The binder covers a largely hydrophobic surface on the kinetochore protein Spc24 from Pichia kluyveri, formed by two helical stretches near the C-terminus and the strand and loops beside them. It is a 71-residue minibinder that lays two helices across this patch.

Target sequence: MSSIAETASLLDLNDLSYIDAISQRILRLQALHNDSLTSLQLSIDSLTRQNENIAASIKSITSSQQTKQTRHDLKKLENQIFNTARSITSLNMQINSLKLSYNDNLKRLNSLHSTISQFQTPQNSNTPNNLIYKLYNATGVRIVNDEVVILNKQSNKISTLSLDDSYSDYFVSNFIWDAI

Starting binder: NSMSASELISLLSSAMASFLKFFYSLMMIKINGDDDDDDDDDDDELERKFDRLQSDLQSAAVIITKDYLNQ

Folding the sequences together gives this model.
Amino acid sequence: MSSIAETASLLDLNDLSYIDAISQRILRLQALHNDSLTSLQLSIDSLTRQNENIAASIKSITSSQQTKQTRHDLKKLENQIFNTARSITSLNMQINSLKLSYNDNLKRLNSLHSTISQFQTPQNSNTPNNLIYKLYNATGVRIVNDEVVILNKQSNKISTLSLDDSYSDYFVSNFIWDAI
Amino acid sequence: NSMSASELISLLSSAMASFLKFFYSLMMIKINGDDDDDDDDDDDELERKFDRLQSDLQSAAVIITKDYLNQ
């Protein structure tokens, strides 16, 4: 009998402590919620006043300045015309630079085309090395003196790579297969 | 100019085998170095390129043999 009363008393103390802990958490959440609402209302009030002040300023400015608006618009158009003229001059300079680069690239292409023509030699010599060289040239790949030159027969593109010790075998292999 | 036809065929066959071994080793270096994405499509393209090289070498060997024997 008394053991049950002691157990019930302990349960009551634990229940009160648990209820008090929950009550304190609820009060903290309510306080945080109220603080957030107050902060939001202050922000809404501030923005409302700001909007009213801006609207009054716009109304004052709009109503007083039709003639100055026309002069402002003309000056804005003058600036746009001037900026457009500068842009045209800059684009013409870029066009001339691209023309020079295009002509330089044409010179390089003609030089590479001459190199390919030398790669295909008409052979009257029947030495074993010349016959092997003829066979090798049929692949379109030339590896001489640390330089790789590849002719893609389907696209007629020439790819060149100067070999040095910094290129990995993977990089060189990838270059050769991508160029073929 | 003193090679027989059988010596010429042997020379060209040996040279073709060496060239094909070289390109095959390059193909293995590329395949083993690729750790990305669409390997099946890339492997098919490399195989087609290798087959084209082999066909080009065989065609060139026939032309060289005919030119040599006709003088």
């Amino acid at each position: 009998m008394s053991s049950i009363a002691e157990t019930a008393s302990l349960l009551d103390l634990n229940d009160l402590s648990y209820i008090d802990a929950i009550s304190q958490r609820i009060l903290r959440l309510q306080a945080l919620h109220n603080d957030s609402l107050t902060s939001l209302q202050l922000s809404i009030d501030s923005l409302t006043r700001q909007n009213e002040n801006i609207a009054a300023s716009i109304k004052s400015i709009t109503s007083s300045q039709q003639t100055k608006q026309t002069r402002h618009d003309l000056k804005k158009l003058e600036n746009q015309i001037f900026n457009t003229a500068r842009s045209i001059t800059s684009l013409n300079m870029q066009i001339n630079s691209l023309k020079l680069s295009y002509n330089d690239n044409l010179k390089r292409l003609n030089s590479l085309h001459s190199t390919i023509s030398q790669f295909q030699t008409p052979q009257n010599s029947n030495t074993p090395n010349n016959l092997i060289y003829k066979l090798y040239n049929a692949t379109g790949v030339r590896i001489v003196n640390d330089e790789v030159v590849i002719l893609n027969k389907q696209s007629n593109k020439i790819s060149t790579l100067s070999l040095d010790d910094s290129y990995s075998d993977y990089f060189v292999s990838n270059f050769i297969w991508d160029a073929i | 100019n003193s090679m027989s036809a059988s010596e010429l065929i042997s020379l060209l066959s040996s040279a073709m085998a060496s060239f094909l071994k070289f390109f095959y080793s390059l193909m293995m270096i590329k395949i083993n170095g690729d750790d990305d994405d669409d390997d099946d499509d890339d492997d098919d393209e490399l195989e087609r390129k290798f087959d084209r090289l082999q066909s080009d070498l065989q065609s060139a060997a026939v032309i060289i043999t005919k030119d040599y024997l006709n003088q």

All structures here are modeled, and every effect on binding is a prediction rather than a measurement.

The binder's first helix runs from the target's Pro128 and Ile132, past Leu135 and Thr139, to Trp177 and Tyr170. The second returns by way of Trp177 and Ile180 toward Leu131. Each candidate is compared with the parent sequence, meaning the best design so far.

## Candidate 1: L53I

Predicted binding after L53I remains comparable. The binder's Leu53, in the second helix, touches the target's Thr139, Trp177 and Ile180, while isoleucine reaches only Trp177. The pose shifts and binder Asp56 gains a salt bridge to target Lys153, which may offset the lost packing. The edit is not kept.

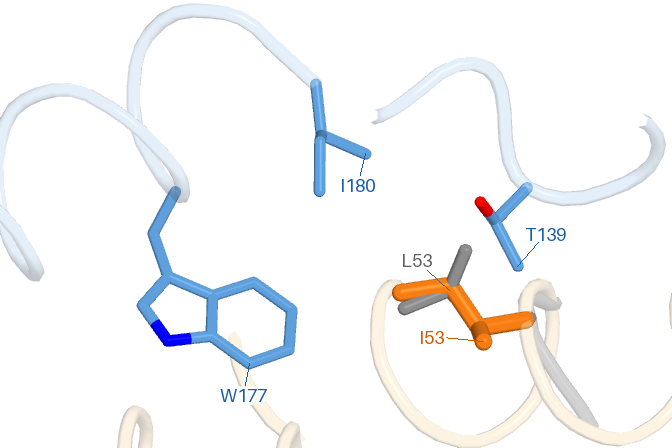
L53I by target Thr139, Trp177 and Ile180, with the old side chain in gray, the new one in orange and target residues in blue. Throughout, dashed lines are the polar contacts of just the one model drawn; the text goes by what most predictions agree on, which may be fewer bonds.

## Candidate 2: L26M, I29W, R52S, L53A

Carrying L26M, I29W, R52S and L53A, the binder is predicted to bind far worse than the parent sequence, and it finds no reliable pose. In the parent, binder Leu26 and Leu53 flank the target's Trp177, Ile29 lies against Tyr170, and Arg52 hydrogen-bonds to the backbone of target Ile180. Shrinking two side chains while enlarging another could spoil this fit, but no single edit can be blamed.

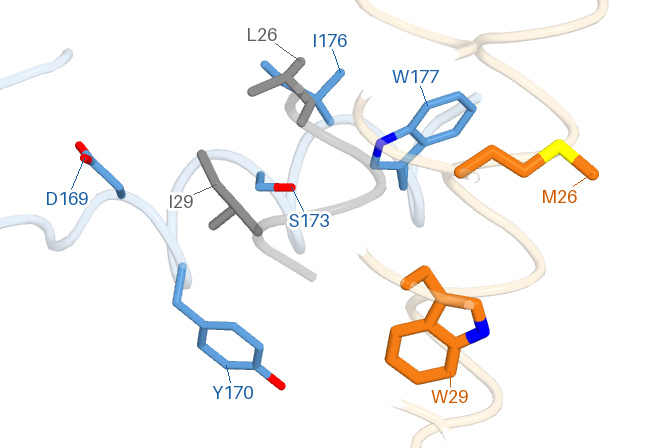
L26M and I29W overlaid on the parent pose, near target Tyr170, Ser173 and Trp177.

## Candidate 3: M16A, F23R, L26Q, G33R

With M16A, F23R, L26Q and G33R in place, the binder is expected to underperform the parent sequence by a wide margin. The model cannot place it with confidence. Binder Phe23 and Leu26 normally cover a nonpolar patch including the target's Val141, Ile176 and Trp177, and Met16 meets target Leu135. Putting arginine and glutamine on that patch is a plausible cause.

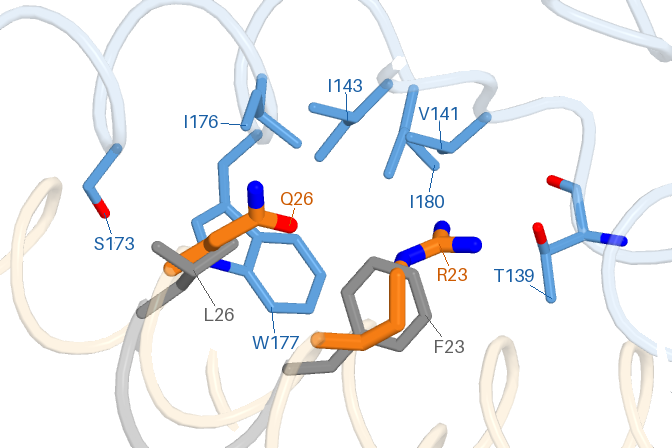
F23R and L26Q overlaid on the parent pose, near target Val141, Ile176 and Trp177.

## Candidate 4: I29M, G33D, L57M, S59T

With I29M, G33D, L57M and S59T, the computed affinity stays about where it was. Met29 keeps the target's Asp169 but lets go of Tyr170 and Ser173, while Asp33 meets Tyr170, which glycine only grazed. Met57 adds target Tyr136 to its neighbors Leu135 and Thr139, and position 59 remains out of steady contact. Binder Ala15 also picks up Tyr136. Gains and losses may cancel, and the parent sequence stays.

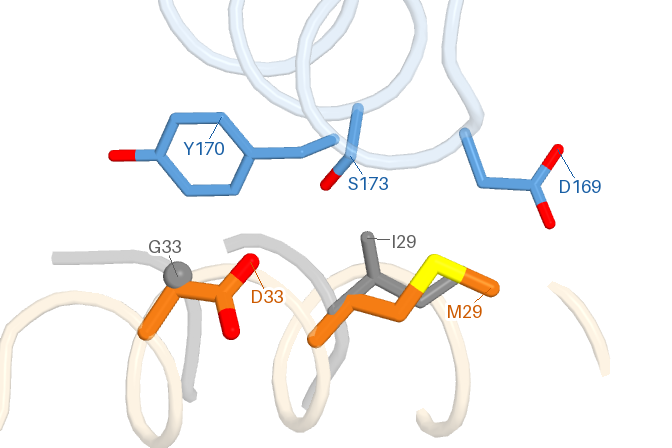
I29M and G33D beside target Asp169, Tyr170 and Ser173, with the parent overlaid.

## Candidate 5: M16Q, F23Y, L53I, L57A

Predicted binding after M16Q, F23Y, L53I and L57A deteriorates sharply, leaving no dependable pose. L53I was tolerated alone, so suspicion falls on the others or on the combination. Binder Met16 and Leu57 both cover the target's Leu135, and here one turns polar while the other shrinks. Tyr23 also brings a hydroxyl to a mostly nonpolar site.

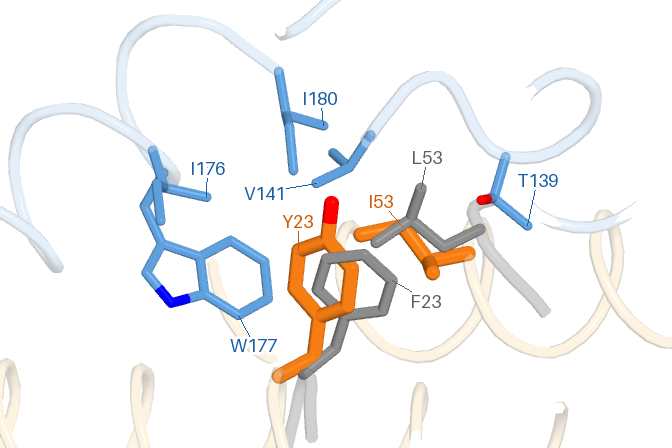
F23Y and L53I among target Thr139, Val141, Trp177 and Ile180.

## Candidate 6: F23E

Carrying F23E alone, the binder is predicted to bind far worse than the parent sequence. Phe23 sits midway along the first helix, against the target's Thr139, Val141 and Trp177, and with glutamate there no convincing complex forms in the model. Burying a carboxylate means stripping away its water, and these neighbors offer no positive charge in return.

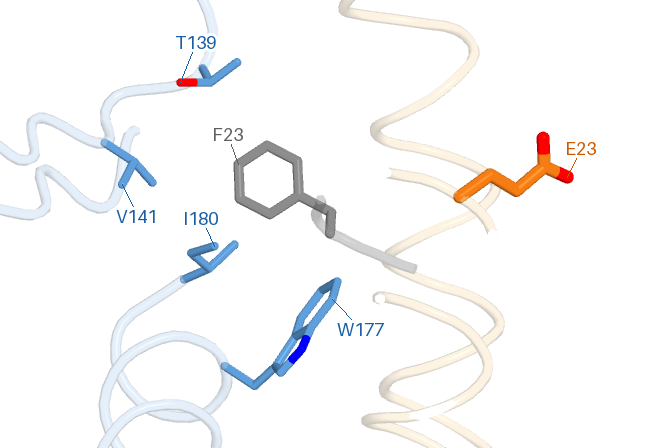
F23E overlaid on the parent pose, near target Thr139, Val141 and Trp177.

## Candidate 7: N1Y, F22L, L26S, K49H

With N1Y, F22L, L26S and K49H in place, the modeled binder falls far short of the parent sequence and has no settled pose. Asn1 only brushes the target, but binder Phe22 covers target Ile143, Leu26 rests on Ile176 and Trp177, and Lys49 hydrogen-bonds to the Trp177 backbone. Shortening those three side chains probably costs both packing and reach.

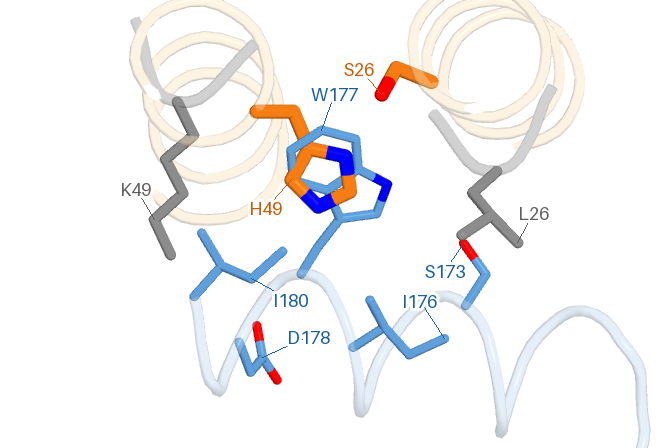
L26S and K49H overlaid on the parent pose, near target Ile176, Trp177 and Ile180.

## Candidate 8: L11N

With L11N, the predicted affinity falls. Leu11, early in the first helix, lies on the target's Pro128 and Ile132, and asparagine keeps only Pro128. Binder Met3 gains target Asn126, but binder Ile64 and Tyr68 lose Leu135 and Asn126 respectively. A small polar amide seems a poor cover for Ile132.

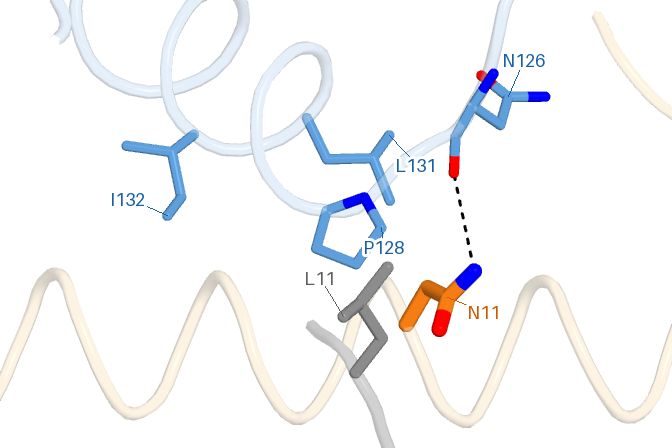
L11N beside target Pro128, Leu131 and Ile132.

## Candidate 9: F19N, K30V, R52H, I64Q

Predicted binding after F19N, K30V, R52H and I64Q deteriorates greatly, and the binder's placement becomes uncertain. Binder Phe19 and Ile64, both neighbors of the target's Leu135, turn polar. Valine cannot reproduce Lys30's hydrogen bond to target Asn174, and histidine may be too short for Arg52's bond to Ile180. Any of these could contribute.

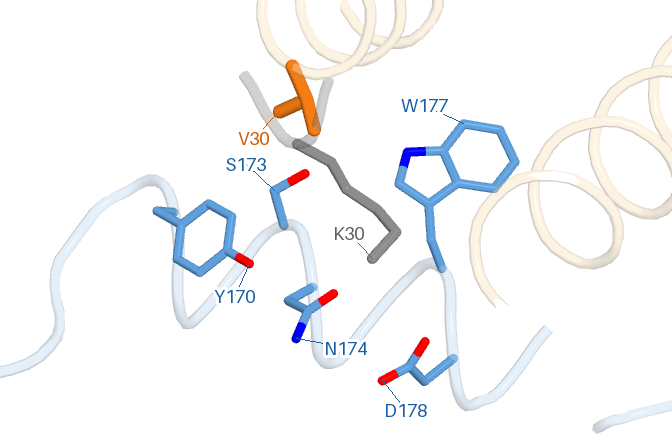
K30V overlaid on the parent pose, near target Asn174 and Trp177.

## Candidate 10: I29L

Carrying I29L, the binder is expected to bind much like the parent sequence. Leucine holds on to the target's Asp169 but gives up Tyr170 and Ser173, as methionine did in candidate 4. Those contacts, near the end of the binder's first helix, appear dispensable. The edit is not carried forward.

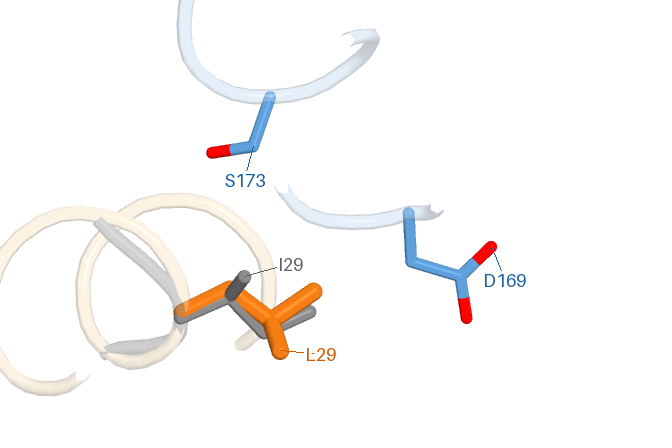
I29L beside target Asp169 and Ser173, with the parent overlaid.

## Candidate 11: F23H

With F23H in place, the binder is predicted to underperform the parent sequence badly, with no trustworthy pose. Histidine keeps a flat ring but is smaller and much more polar than phenylalanine. As with glutamate, the likely trouble is polarity against the target's Val141 and Trp177.

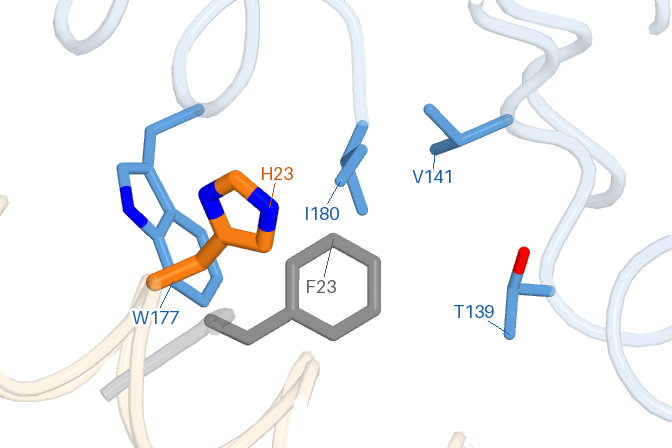
F23H overlaid on the parent pose, near target Thr139, Val141 and Trp177.

## Candidate 12: G33Y

With G33Y, the predicted affinity rises. Gly33, at the end of the first helix, hardly reaches the target's Tyr170, whereas tyrosine settles against it. Binder Ala15 gains packing and a backbone hydrogen bond with target Tyr136, and binder Asp56 now meets Thr139. Candidate 4 also reached Tyr170 and Tyr136 without an overall gain, so the broad aromatic surface may be what counts. This candidate becomes the parent sequence.

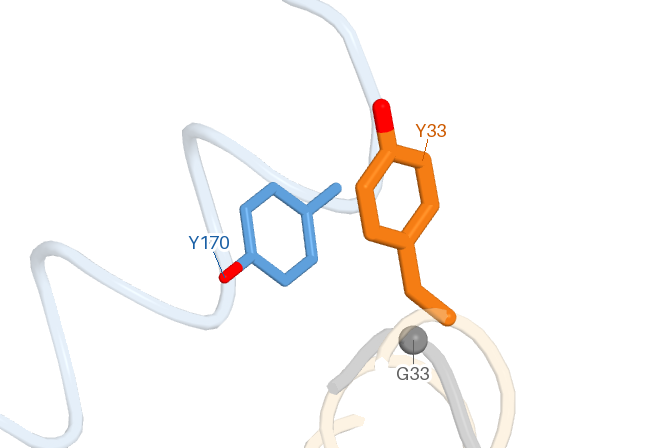
G33Y beside target Tyr170.

## Candidate 13: L11F, R52K, L53F, Q71W

Predicted binding after L11F, R52K, L53F and Q71W deteriorates markedly. Phe11 loses the target's Leu131, and Phe53 trades Trp177 for Thr139. Lys52 and Trp71 drop their predecessors' hydrogen bonds to the target's Ile180 backbone and Asn126. Binder Ala15 also loses its packing against Ile132 and Tyr136, and Leu26 slips off Trp177. The bulkier rings may disturb the seating of the helices, though the lost bonds could matter too.

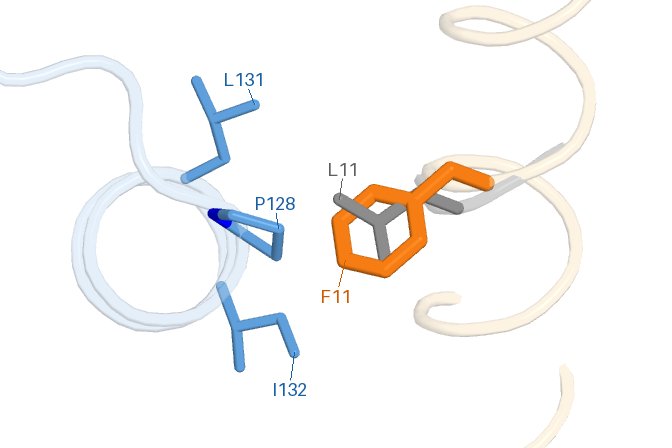
L11F beside target Pro128, Leu131 and Ile132.

## Candidate 14: F23M

Carrying F23M, the binder is predicted to bind about as well as the parent sequence. In this parent, Phe23 touches the target's Val141, Ile176, Trp177 and Ile180, and methionine retains only Trp177. Binder Leu26 loses Trp177 and Asp56 loses Thr139, while Lys30 gains a salt bridge to target Asp178. Set beside glutamate and histidine, this suggests that nonpolar character matters more here than a ring. The parent is unchanged.

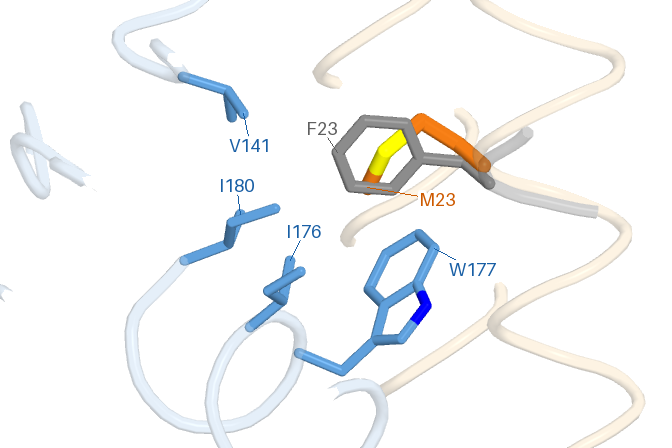
F23M among target Val141, Ile176, Trp177 and Ile180.

## Candidate 15: S2P, F23M, S59E, V62P

With S2P, F23M, S59E and V62P in place, the binder is predicted to outperform the parent sequence. Met23 again touches only the target's Trp177, which binder Leu26 again releases. Positions 2, 59 and 62 make no lasting target contact before or after, so the contacts do not explain the gain. F23M was neutral alone, which points to the other edits or the combination. All four are carried into the new parent sequence.

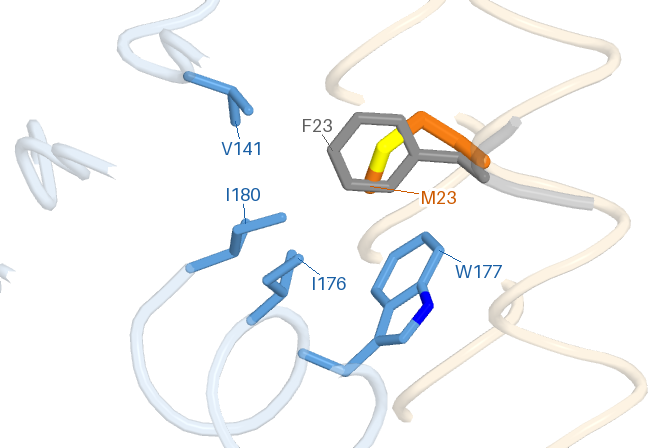
F23M with target Val141, Ile176, Trp177 and Ile180 around it.

## Candidate 16: D56P

With D56P, the computed affinity falls steeply and no clear pose emerges. The binder's Asp56 lies against the target's Thr139 and forms a salt bridge with Lys153. Proline removes the charge and cannot donate a helical backbone hydrogen bond. Pro62 came in with an improvement, so proline's cost probably depends on location, and position 56 faces the target.

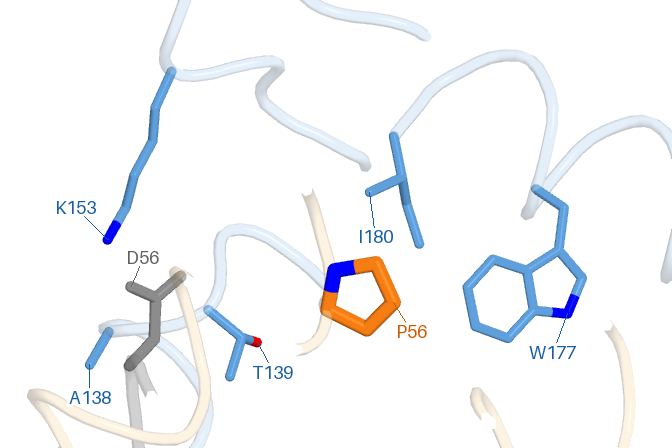
D56P overlaid on the parent pose, near target Thr139 and Lys153.

## Candidate 17: F19L

Predicted binding after F19L deteriorates. The binder's Phe19 now spans the target's Tyr136, Thr139 and Val141, while leucine reaches only Tyr136. Binder Leu12 and Met23 pick up target Leu135 and Ile176, but Arg52 loses its hydrogen bond to Ile180. Being hydrophobic is apparently not enough here, and the ring's reach seems to matter.

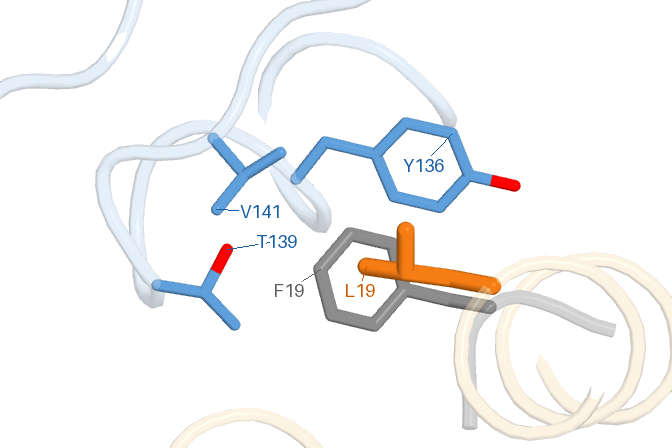
F19L beside target Tyr136, Thr139 and Val141.

## Candidate 18: I29T, L46I, K49V, Q71H

Carrying I29T, L46I, K49V and Q71H, the binder is expected to bind far worse than the parent sequence, and its pose is unresolved. Binder Leu46 and Lys49 both lean on the target's Trp177, and valine cannot replace lysine's hydrogen bond to that backbone. Ile29's packing near target Tyr170 and Gln71's bond to Asn126 are also at stake. The three new beta-branched residues may weaken the helices too, but these effects cannot be separated.

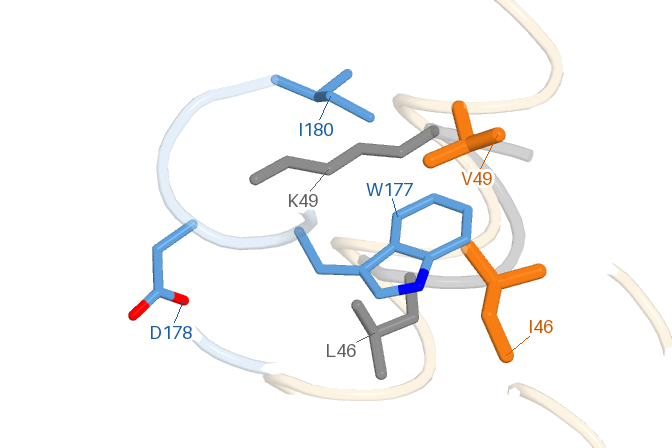
K49V and L46I overlaid on the parent pose, near target Trp177, Asp178 and Ile180.

## What this target wants

The best design is candidate 15, which carries S2P, F23M, G33Y, S59E and V62P. It is predicted to bind far better than the starting binder, with a confidently modeled interface.

Final binder: NPMSASELISLLSSAMASFLKFMYSLMMIKINYDDDDDDDDDDDELERKFDRLQSDLQEAAPIITKDYLNQ

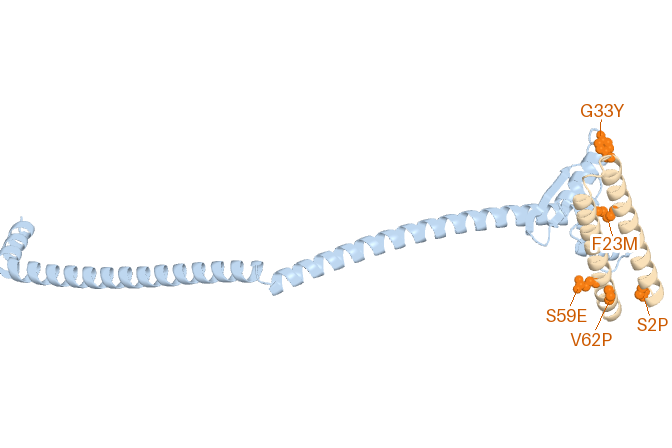
The final complex, with the target in pale blue, the binder in pale orange and side chains that differ from the start as orange spheres.

The predictions favor a hydrophobic face running along the binder's first helix. Single edits support leucine over asparagine at 11 against the target's Ile132, phenylalanine over leucine at 19 across Tyr136, Thr139 and Val141, and phenylalanine or methionine at 23 beside Trp177. They also favor tyrosine over glycine at 33, against target Tyr170, while positions 29 and 53 tolerate a swap between leucine and isoleucine.

The target's Trp177 is the hub, surrounded by binder Met23, Met27, Lys30, Leu46, Lys49, Phe50 and Leu53. Nearby, binder Leu26 covers target Ile176, and Met16, Leu57 and Ile64 cover Leu135. At the rim, the favored design keeps long polar side chains at 30, 49 and 52 for hydrogen bonds, and Asp56 opposite target Lys153. Evidence for many of these positions comes only from combined edits or the modeled contacts, so it is less certain.

The predictions argue against charged or polar residues at 23, proline at 56, and shrinking or polarizing several of the nonpolar contact residues at once.